# Side-chain choices for a nanobody against a hemerythrin-like protein

The target is a hemerythrin-like domain-containing protein from Bacillota. The site is a helical surface that mixes charged, aromatic and aliphatic side chains.

Target sequence: MRAEFDESLVTGNEMIDSQHKELIDKINKLLDSCETSKDKVVSVKTLDYLADYTEFHFGEEEKLQEEITYPGVEKHKEEHEKLRQVVRDLYNMLEEEEGPSAAFVEAVNKNVVEWLYNHIKTFDRSVAEYKFMHENGERL

The binder is a nanobody (VHH), starting from: QLQLVESGGGLVQAGGSMRLSCAASGTFTPPLMGWHRQAPGKQRELVAKIRALRTDYDDSVKGRFTISRDNTKNTVYLQMNSLKVEDTAVYYCAAAELSLSDFAYWGQGTQVTVSS

Folding the sequences together gives this model.
């Protein structure tokens, strides 16, 4: 099964929503590569593209949070660190298992896809809502 | 756009150490940065690269060279230990744009000369 960007993931911020679509695309490309190749080198390279885009996306979100003085920035950074650790664990699995196994694919689905859905619905949407209220002069 | 400026090169005796720095200035932090080198009469070769969660080294420098980065200064470093005469080259800092698999941005290079 592949990850999908559906209406439940829309934050309302164009930059954030576009980057989340790209993250989902990178995840699906990683999963696709595991079906077409058992070569560890192919899987490591494909995971590199996901990890690189993830880091870019985290930087863009953190920059946005700083620009609007988002009060939850430290907690959001902690959530980002959780995914970094998941990705590190995925690299270790590729090395120990000499390529993508069923366990590796299960870990991507459970620990990356599920993290992303929860993160978007709880943290990224809150940042987007705060930005909207801040820019429109809304008082809380 | 991204501009790369290397520093730290010079002359060093074999067995010595040297640290190269590359400051990146521009509108983004590149996800992939690295060092290449070109000795006289040789082709340019990758020395080390660093990405979000991994580093890679050419076998000839593994265990002697360490790449690192400081995102708060937007700077990548190459610590070179146990230097050999064959490490003599112009060292180039390089970076990739997010959507590219290849290095697209290059510094002007800094000379490293290892004397025996």
């Amino acid at each position: 099964m592949r990850a999908e960007f559906d209406e439940s993931l829309v934050t309302g911020n164009e930059m954030i929503d576009s980057q989340h679509k790209e993250l989902i695309d990178k995840i699906n490309k990683l999963l696709d590569s595991c079906e077409t190749s058992k070569d560890k080198v192919v899987s490591v390279k494909t995971l590199d593209y996901l990890a690189d885009y993830t880091e870019f996306h985290f930087g863009e979100e953190e920059k946005l949070q700083e620009e609007i003085t988002y009060p939850g920035v430290e907690k959001h950074k902690e959530e980002h660190e959780k995914l970094r650790q998941v990705v590190r664990d995925l690299y270790n699995m590729l090395e120990e298992e000499e390529g993508p196994s069923a366990a590796f694919v299960e870990a991507v689905n459970k620990n990356v896809v599920e993290w992303l859905y929860n993160h978007i619905k709880t943290f990224d949407r809150s940042v987007a809502e705060y930005k909207f209220m801040h820019e429109n002069g809304e008082r809380l | 756009q991204l501009q790369l400026v290397e520093s730290g090169g010079g002359l060093v005796q074999a067995g010595g150490s040297m640290r190269l720095s590359c400051a990146a200035s521009g509108t983004f932090t590149p996800p992939l940065m690295g060092w290449h080198r070109q000795a006289p009469g040789k082709q340019r070769e990758l020395v080390a690269k660093i990405r979000a969660l991994r580093t890679d080294y050419d076998d000839s420098v593994k265990g002697r060279f360490t790449i690192s980065r400081d995102n708060t200064k937007n700077t990548v470093y190459l610590q070179m230990n146990s230097l050999k005469v064959e490490d003599t080259a112009v060292y180039y800092c390089a970076a990739a744009e997010l959507s590219l698999s290849d290095f697209a941005y290059w510094g002007q290079g800094t000379q490293v000369t290892v004397s025996s």

All structures here are predicted, and each outcome comes from comparing computed interfaces, not from measurement. Numbering runs sequentially along each chain, without an antibody scheme.

Each step makes one or more replacements in the incumbent, the best binder so far, and they are carried forward only if the variant takes its place. Since the two chains have overlapping numbers, target residues are labelled as such; all others are the binder's.

## CDR2 and CDR3 against the helices

Step 1 changes Leu53 to Phe in CDR2, where the leucine rests against target Val87, Arg88 and Tyr91. Introduced into this binder, the replacement is a predicted improvement for binding, and the variant becomes the incumbent. The ring keeps those contacts and also reaches target Ala51, Glu55 and Arg84, so it probably fills the space between the helices more fully.

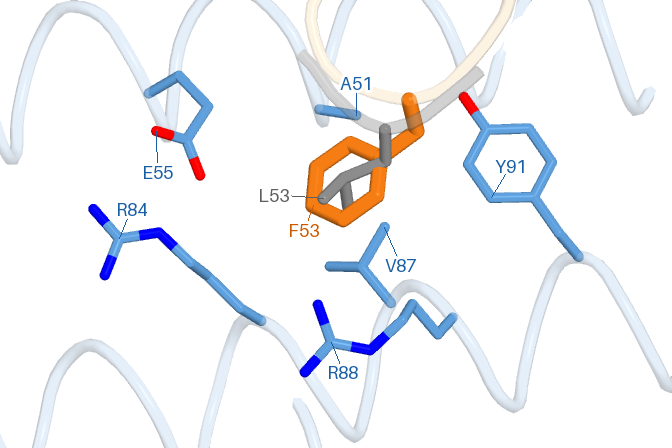
Leu53 to Phe, with the old side chain gray, the new one orange, and target residues including Ala51, Val87 and Tyr91 blue. In every panel, a dashed line is a polar contact in that particular model; only those that persist from model to model count as bonds in the text.

Step 2 changes Leu98 to Gln in CDR3, at a contact with target Phe56. Here's what that does to this binder: it sharply lowers predicted affinity. The variant cannot be placed reliably, so there are no new contacts to read. A polar amide is plausibly a poor substitute for leucine against an aromatic ring.

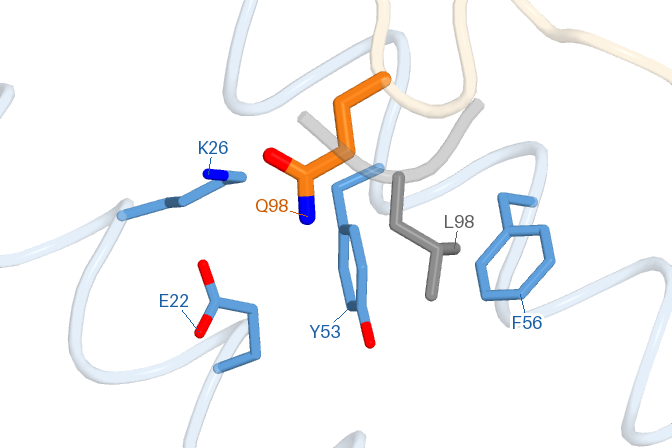
Leu98 to Gln, laid onto the earlier design's pose, near target Lys26, Tyr53 and Phe56.

Step 3 combines Pro31 to Gly in CDR1 with Ser99 to Gly in CDR3. The proline lies against target Asp52, while the serine has no steady partner. The model suggests that the pair leaves affinity higher than before, and both glycines join the incumbent.

The glycines only graze the target, but their neighbours rearrange. Leu98 adds contacts with target Asp52 and Tyr53, Ser101 hydrogen bonds to target Tyr49, and Leu100 leaves target Asp52. Extra backbone freedom may let the loops settle better, though neither replacement can be credited alone.

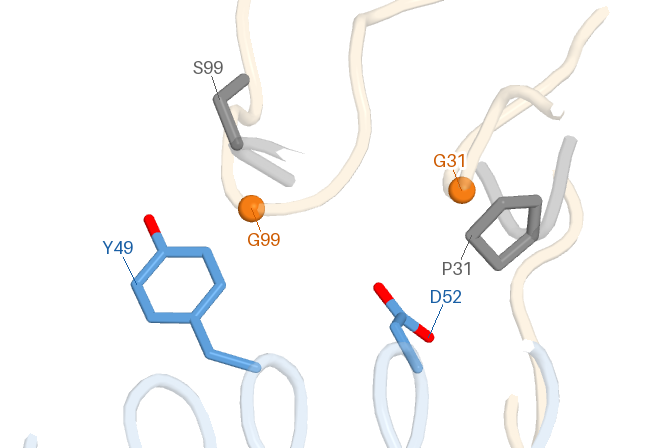
Pro31 to Gly and Ser99 to Gly, with target Tyr49 and Asp52.

## Around the target's aspartates

Step 4 changes Arg51 to Gly in CDR2. The arginine lies against target Asp48 and Asp52 and forms salt bridges with both. In this binder, the replacement is a large predicted setback. Gly51 hardly reaches target Asp52, and the pose shifts. Ser101 gains packing against target Tyr49, but Ala52 and Leu98 both lose contacts. The arginine likely both complements the acidic patch and helps position the nanobody.

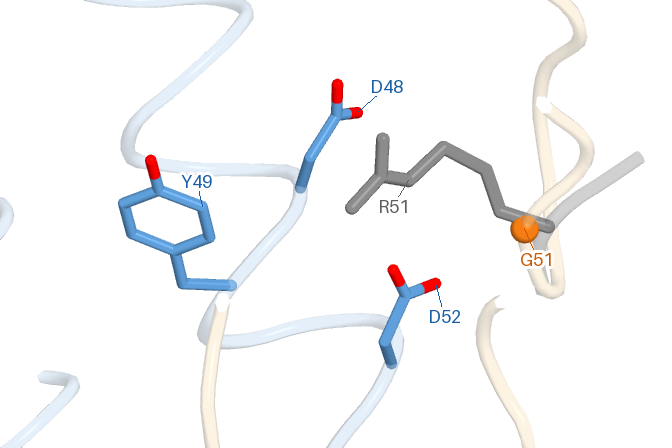
Arg51 to Gly, with target Asp48, Tyr49 and Asp52.

Step 5 combines Arg51 to Phe, Phe53 to Leu and Leu98 to Asn. The old residues respectively hold the target's aspartates, span its helices and contact its Asp52, Tyr53 and Phe56. What this does to predicted affinity is lower it steeply. No dependable pose emerges, and the loss of charge cannot be separated from the loss of nonpolar surface.

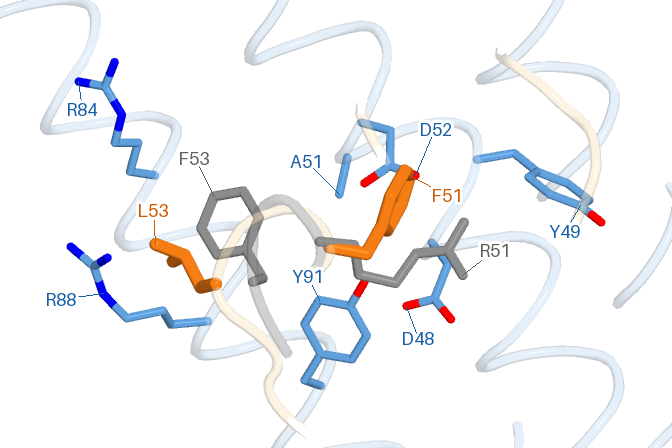
Phe53 to Leu and Arg51 to Phe, laid onto the earlier design's pose, near target Asp48, Asp52, Arg88 and Tyr91.

Step 6 pairs Thr29 to Val in CDR1 with Phe53 to Leu. The threonine has no consistent contact here, and the phenylalanine reaches from target Ala51 to Tyr91. The model suggests that affinity stays about where it was, so the incumbent stands.

Val29 meets target Phe56, while Leu53 retains only target Arg84, Val87 and Arg88. Target Asp52 trades a backbone hydrogen bond with binder Ala52 for one with binder Gly99, and loses some packing. Gains elsewhere may offset the missing ring.

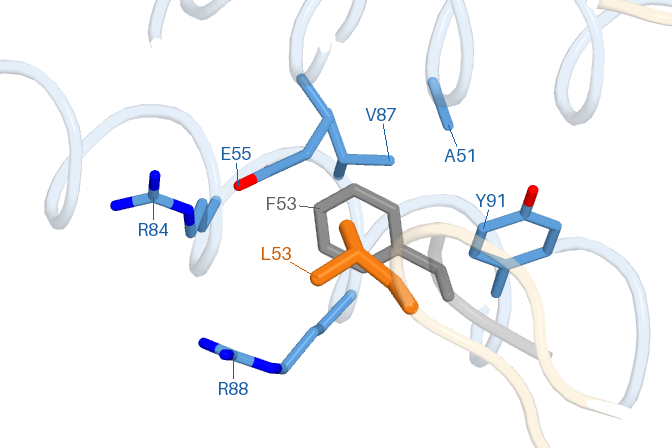
Phe53 to Leu, with target Ala51, Glu55, Arg84, Val87, Arg88 and Tyr91.

Step 7 changes Arg51 to Gln, at the salt bridges, and Leu98 to Asp, against target Asp52, Tyr53 and Phe56. Together they are a major setback for predicted binding, and the pose is uncertain. Removing a positive charge and adding a negative one near the target's aspartates is probably unfavorable on both counts.

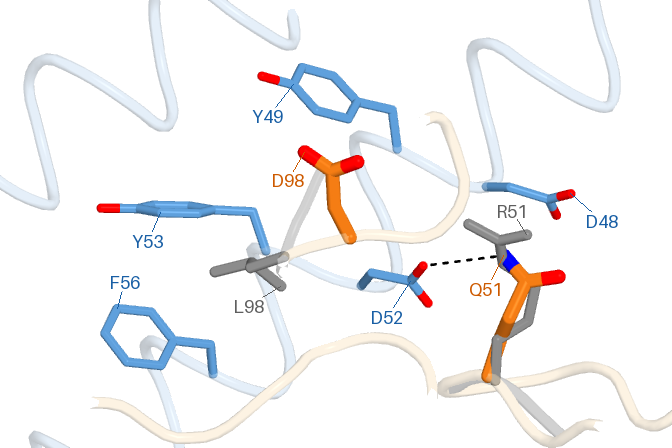
Arg51 to Gln and Leu98 to Asp, with target Asp48, Asp52, Tyr53 and Phe56.

Step 8 changes only Arg51 to Val, again at the partner of target Asp48 and Asp52. Here's the computed effect: affinity falls a long way, and no trustworthy pose remains. Valine is short and uncharged, so it presumably cannot stand in for the salt bridges.

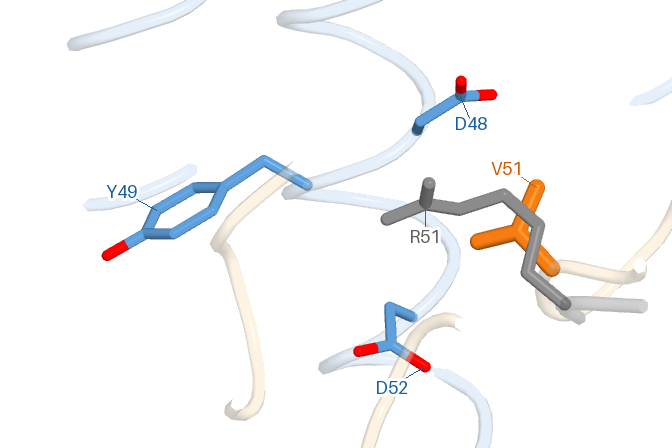
Arg51 to Val, with target Asp48, Tyr49 and Asp52.

## Along CDR2 and across to the aromatic patch

Step 9 combines Phe53 to Leu, Arg54 to Asn and Leu98 to Tyr. Phe53 spans the helices, and Leu98 sits on the target's aromatic patch, Tyr53 and Phe56. Arg54 touches target Val44 and Tyr91 and forms a salt bridge with target Asp48. The model puts affinity far lower than before and finds no reliable placement. A lost salt bridge, reduced packing or crowding by tyrosine could each contribute.

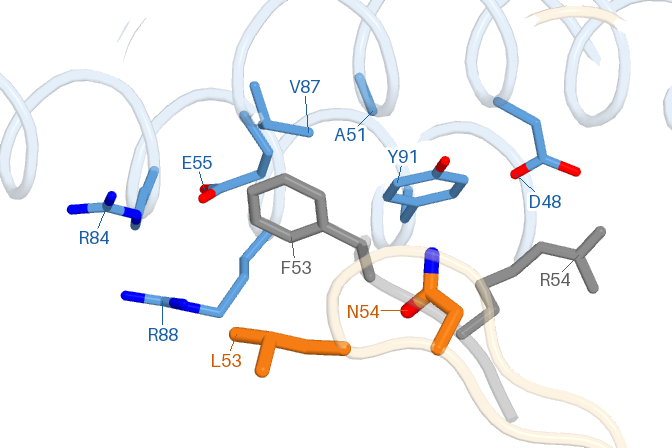
Phe53 to Leu and Arg54 to Asn, laid onto the earlier design's pose, near target Asp48, Val87 and Tyr91.

Step 10 combines Ala52 to Arg, Phe53 to Gln and Leu98 to Val. The alanine nestles against target Asp52 and Glu55, with a backbone hydrogen bond to the former, while the other two occupy the space between the helices and the aromatic patch. Introduced together, these are a severe predicted setback. With the pose unresolved, contacts cannot explain the result or show whether arginine alone would fit.

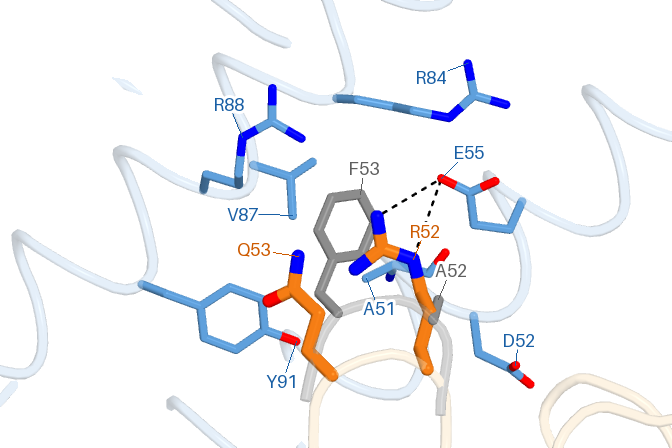
Ala52 to Arg and Phe53 to Gln, with target Asp52, Glu55, Val87 and Tyr91.

## Target Tyr49 and the charges around it

Step 11 changes Gly99 to Ser, Leu100 to Arg and Ser101 to Asp in CDR3. Gly99 and Leu100 only brush target Tyr49, and Ser101 hydrogen bonds to it. Here's what the trio does: it raises predicted affinity, and all three enter the incumbent.

Ser99 hydrogen bonds to target Lys26 and leans on target Tyr49. Asp101 keeps the hydrogen bond to that tyrosine, lies against it and adds a salt bridge to target Lys45. Arg100 makes little contact. Engaging the lysines is a likely benefit, although this step isolates none of the replacements.

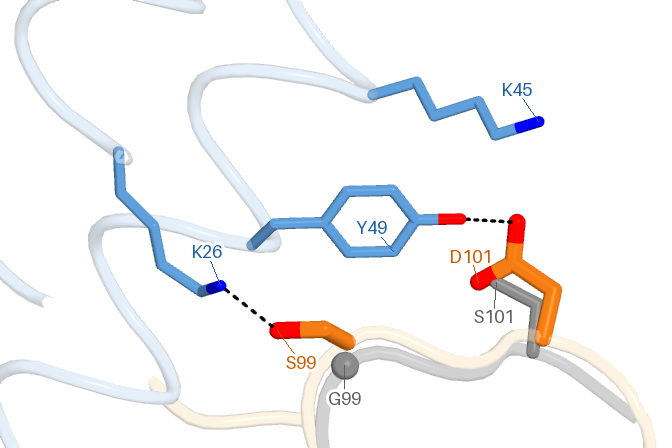
Ser101 to Asp and Gly99 to Ser, with target Lys26, Lys45 and Tyr49.

Step 12 changes Arg51 to Phe and Asp101 to Ser, the salt-bridge partners of the target's aspartates and its Lys45 respectively. The model suggests that this leaves affinity much lower. Phe51 still touches both aspartates, Ser101 only skims target Tyr49, and Ser99 loses its contacts. Missing charge pairs in both loops are the probable cause.

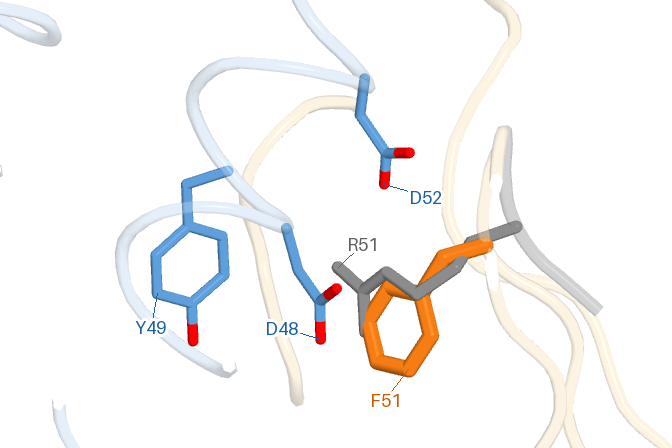
Arg51 to Phe, with target Asp48, Tyr49 and Asp52.

Step 13 changes Arg51 to Asn, opposite target Asp48 and Asp52. In this binder, it is a large setback for modelled binding. Asn51 touches and hydrogen bonds to target Asp52 but misses target Asp48. Ala52 and Ser99 lose their hydrogen bonds, though Asp101 gains a backbone one to target Tyr49. A short, neutral amide apparently cannot match arginine's reach and charge.

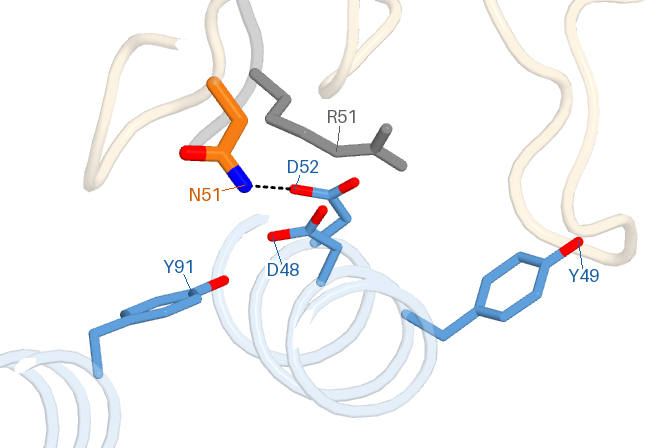
Arg51 to Asn, with target Asp48, Tyr49, Asp52 and Tyr91.

Step 14 combines Arg51 to Phe, Phe53 to Leu and Leu98 to Pro, at the contacts with the aspartates, the space between the helices and the aromatic patch. The effect on predicted affinity is a steep drop, with no credible pose. Proline might distort CDR3 on top of the changes in CDR2, but its share is unknown.

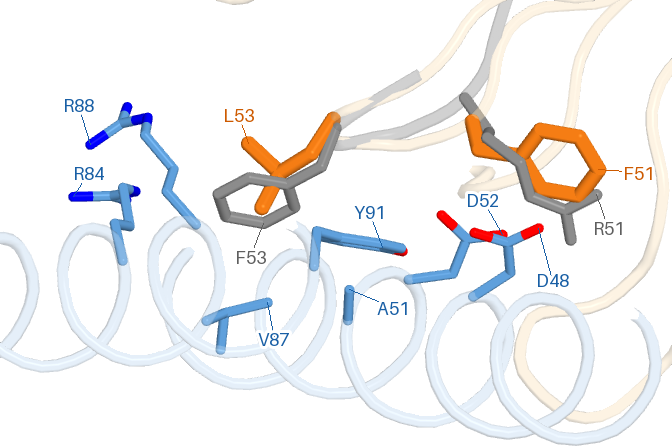
Phe53 to Leu and Arg51 to Phe, with target Asp48, Asp52, Val87 and Tyr91.

Step 15 changes Asp101 to Trp, where the aspartate engages target Lys45 and Tyr49. The model suggests that affinity ends up lower than before. Tryptophan lies against target Lys45, Asp48 and Tyr49 and still hydrogen bonds to the tyrosine, but the salt bridge is gone. Charge pairing seems to be worth more here than added surface.

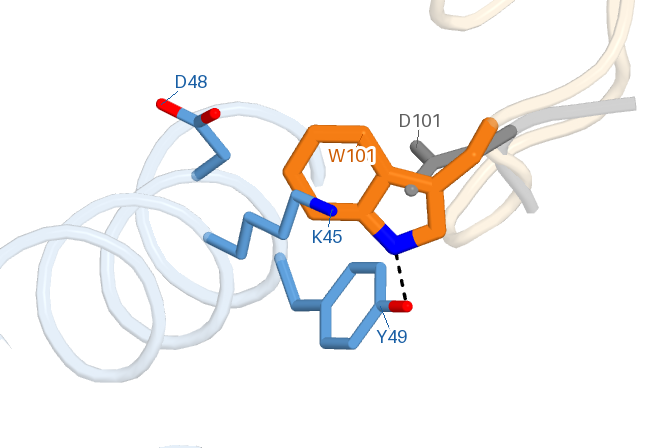
Asp101 to Trp, with target Lys45, Asp48 and Tyr49.

Step 16 changes Arg51 to Tyr, at the bridge between target Asp48 and Asp52. Introduced alone, it is a heavy predicted setback. Tyrosine touches both aspartates without forming salt bridges, and Ser99 loses its hydrogen bond to target Lys26. Reaching the acidic patch appears insufficient without a positive charge.

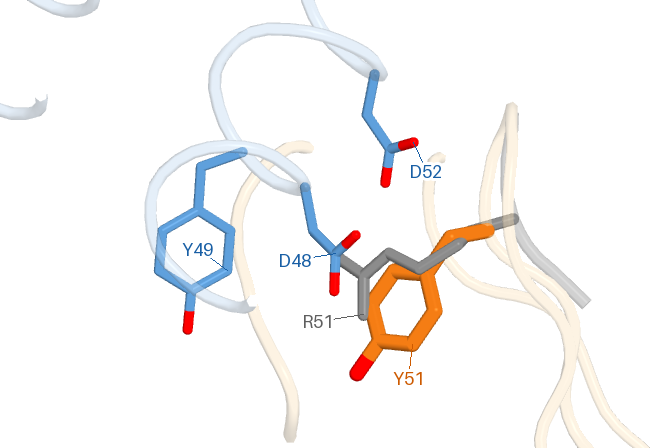
Arg51 to Tyr, with target Asp48, Tyr49 and Asp52.

Step 17 pairs Arg51 to Leu, at the aspartates, with Phe53 to Leu, between the helices. Here's what the pair does: it greatly lowers expected affinity. Leu51 touches only target Asp48, and Leu53 only target Arg84 and Val87. Asp101 lets go of target Tyr49, and Ser99 switches its hydrogen bond from target Lys26 to that tyrosine's backbone. Losing charge and packing in CDR2 may unsettle CDR3 as well.

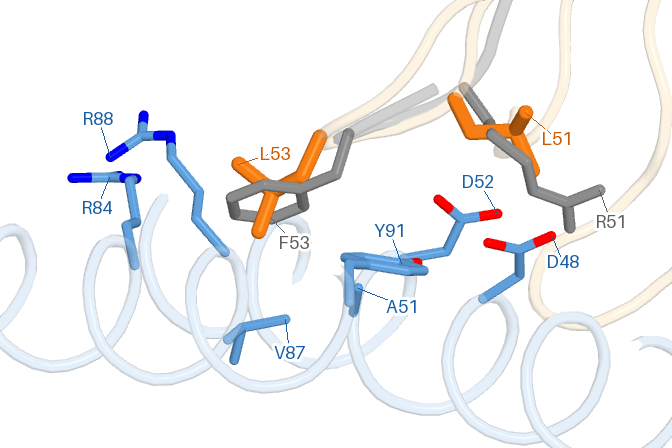
Phe53 to Leu and Arg51 to Leu, with target Asp48, Asp52, Arg84 and Val87.

## The whole interface

The best design is the incumbent from step 11. It differs from the start by Pro31 to Gly, Leu53 to Phe, Leu100 to Arg and Ser101 to Asp, with position 99 back at serine. Its interface is confidently modelled, and its predicted binding is far better than that of the starting design.

Final sequence: QLQLVESGGGLVQAGGSMRLSCAASGTFTPGLMGWHRQAPGKQRELVAKIRAFRTDYDDSVKGRFTISRDNTKNTVYLQMNSLKVEDTAVYYCAAAELSRDDFAYWGQGTQVTVSS

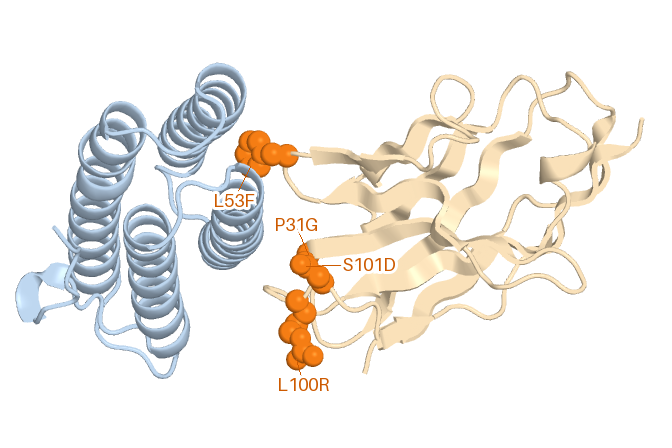
The final complex, with the target pale blue, the binder pale orange and the side chains that differ from the start as orange spheres.

The predictions favor a long, positive side chain at binder position 51, facing target Asp48 and Asp52. Glycine, valine, asparagine and tyrosine each fall far short of arginine there. At position 53 they favor phenylalanine over leucine for spanning the helices. At position 98 they favor nonpolar leucine against target Tyr53 and Phe56, although glutamine is the only alternative tested alone. At position 101, aspartate paired with target Lys45 is preferred to bulky tryptophan.

Supporting contacts come from Thr29 on target Phe56, the Ala52 backbone on target Asp52, Arg54 on target Asp48 and Ser99 on target Lys26, though no step isolates their value. On these predictions, the things to avoid are a neutral residue at 51, a polar one at 98, and giving up a salt bridge for bulk.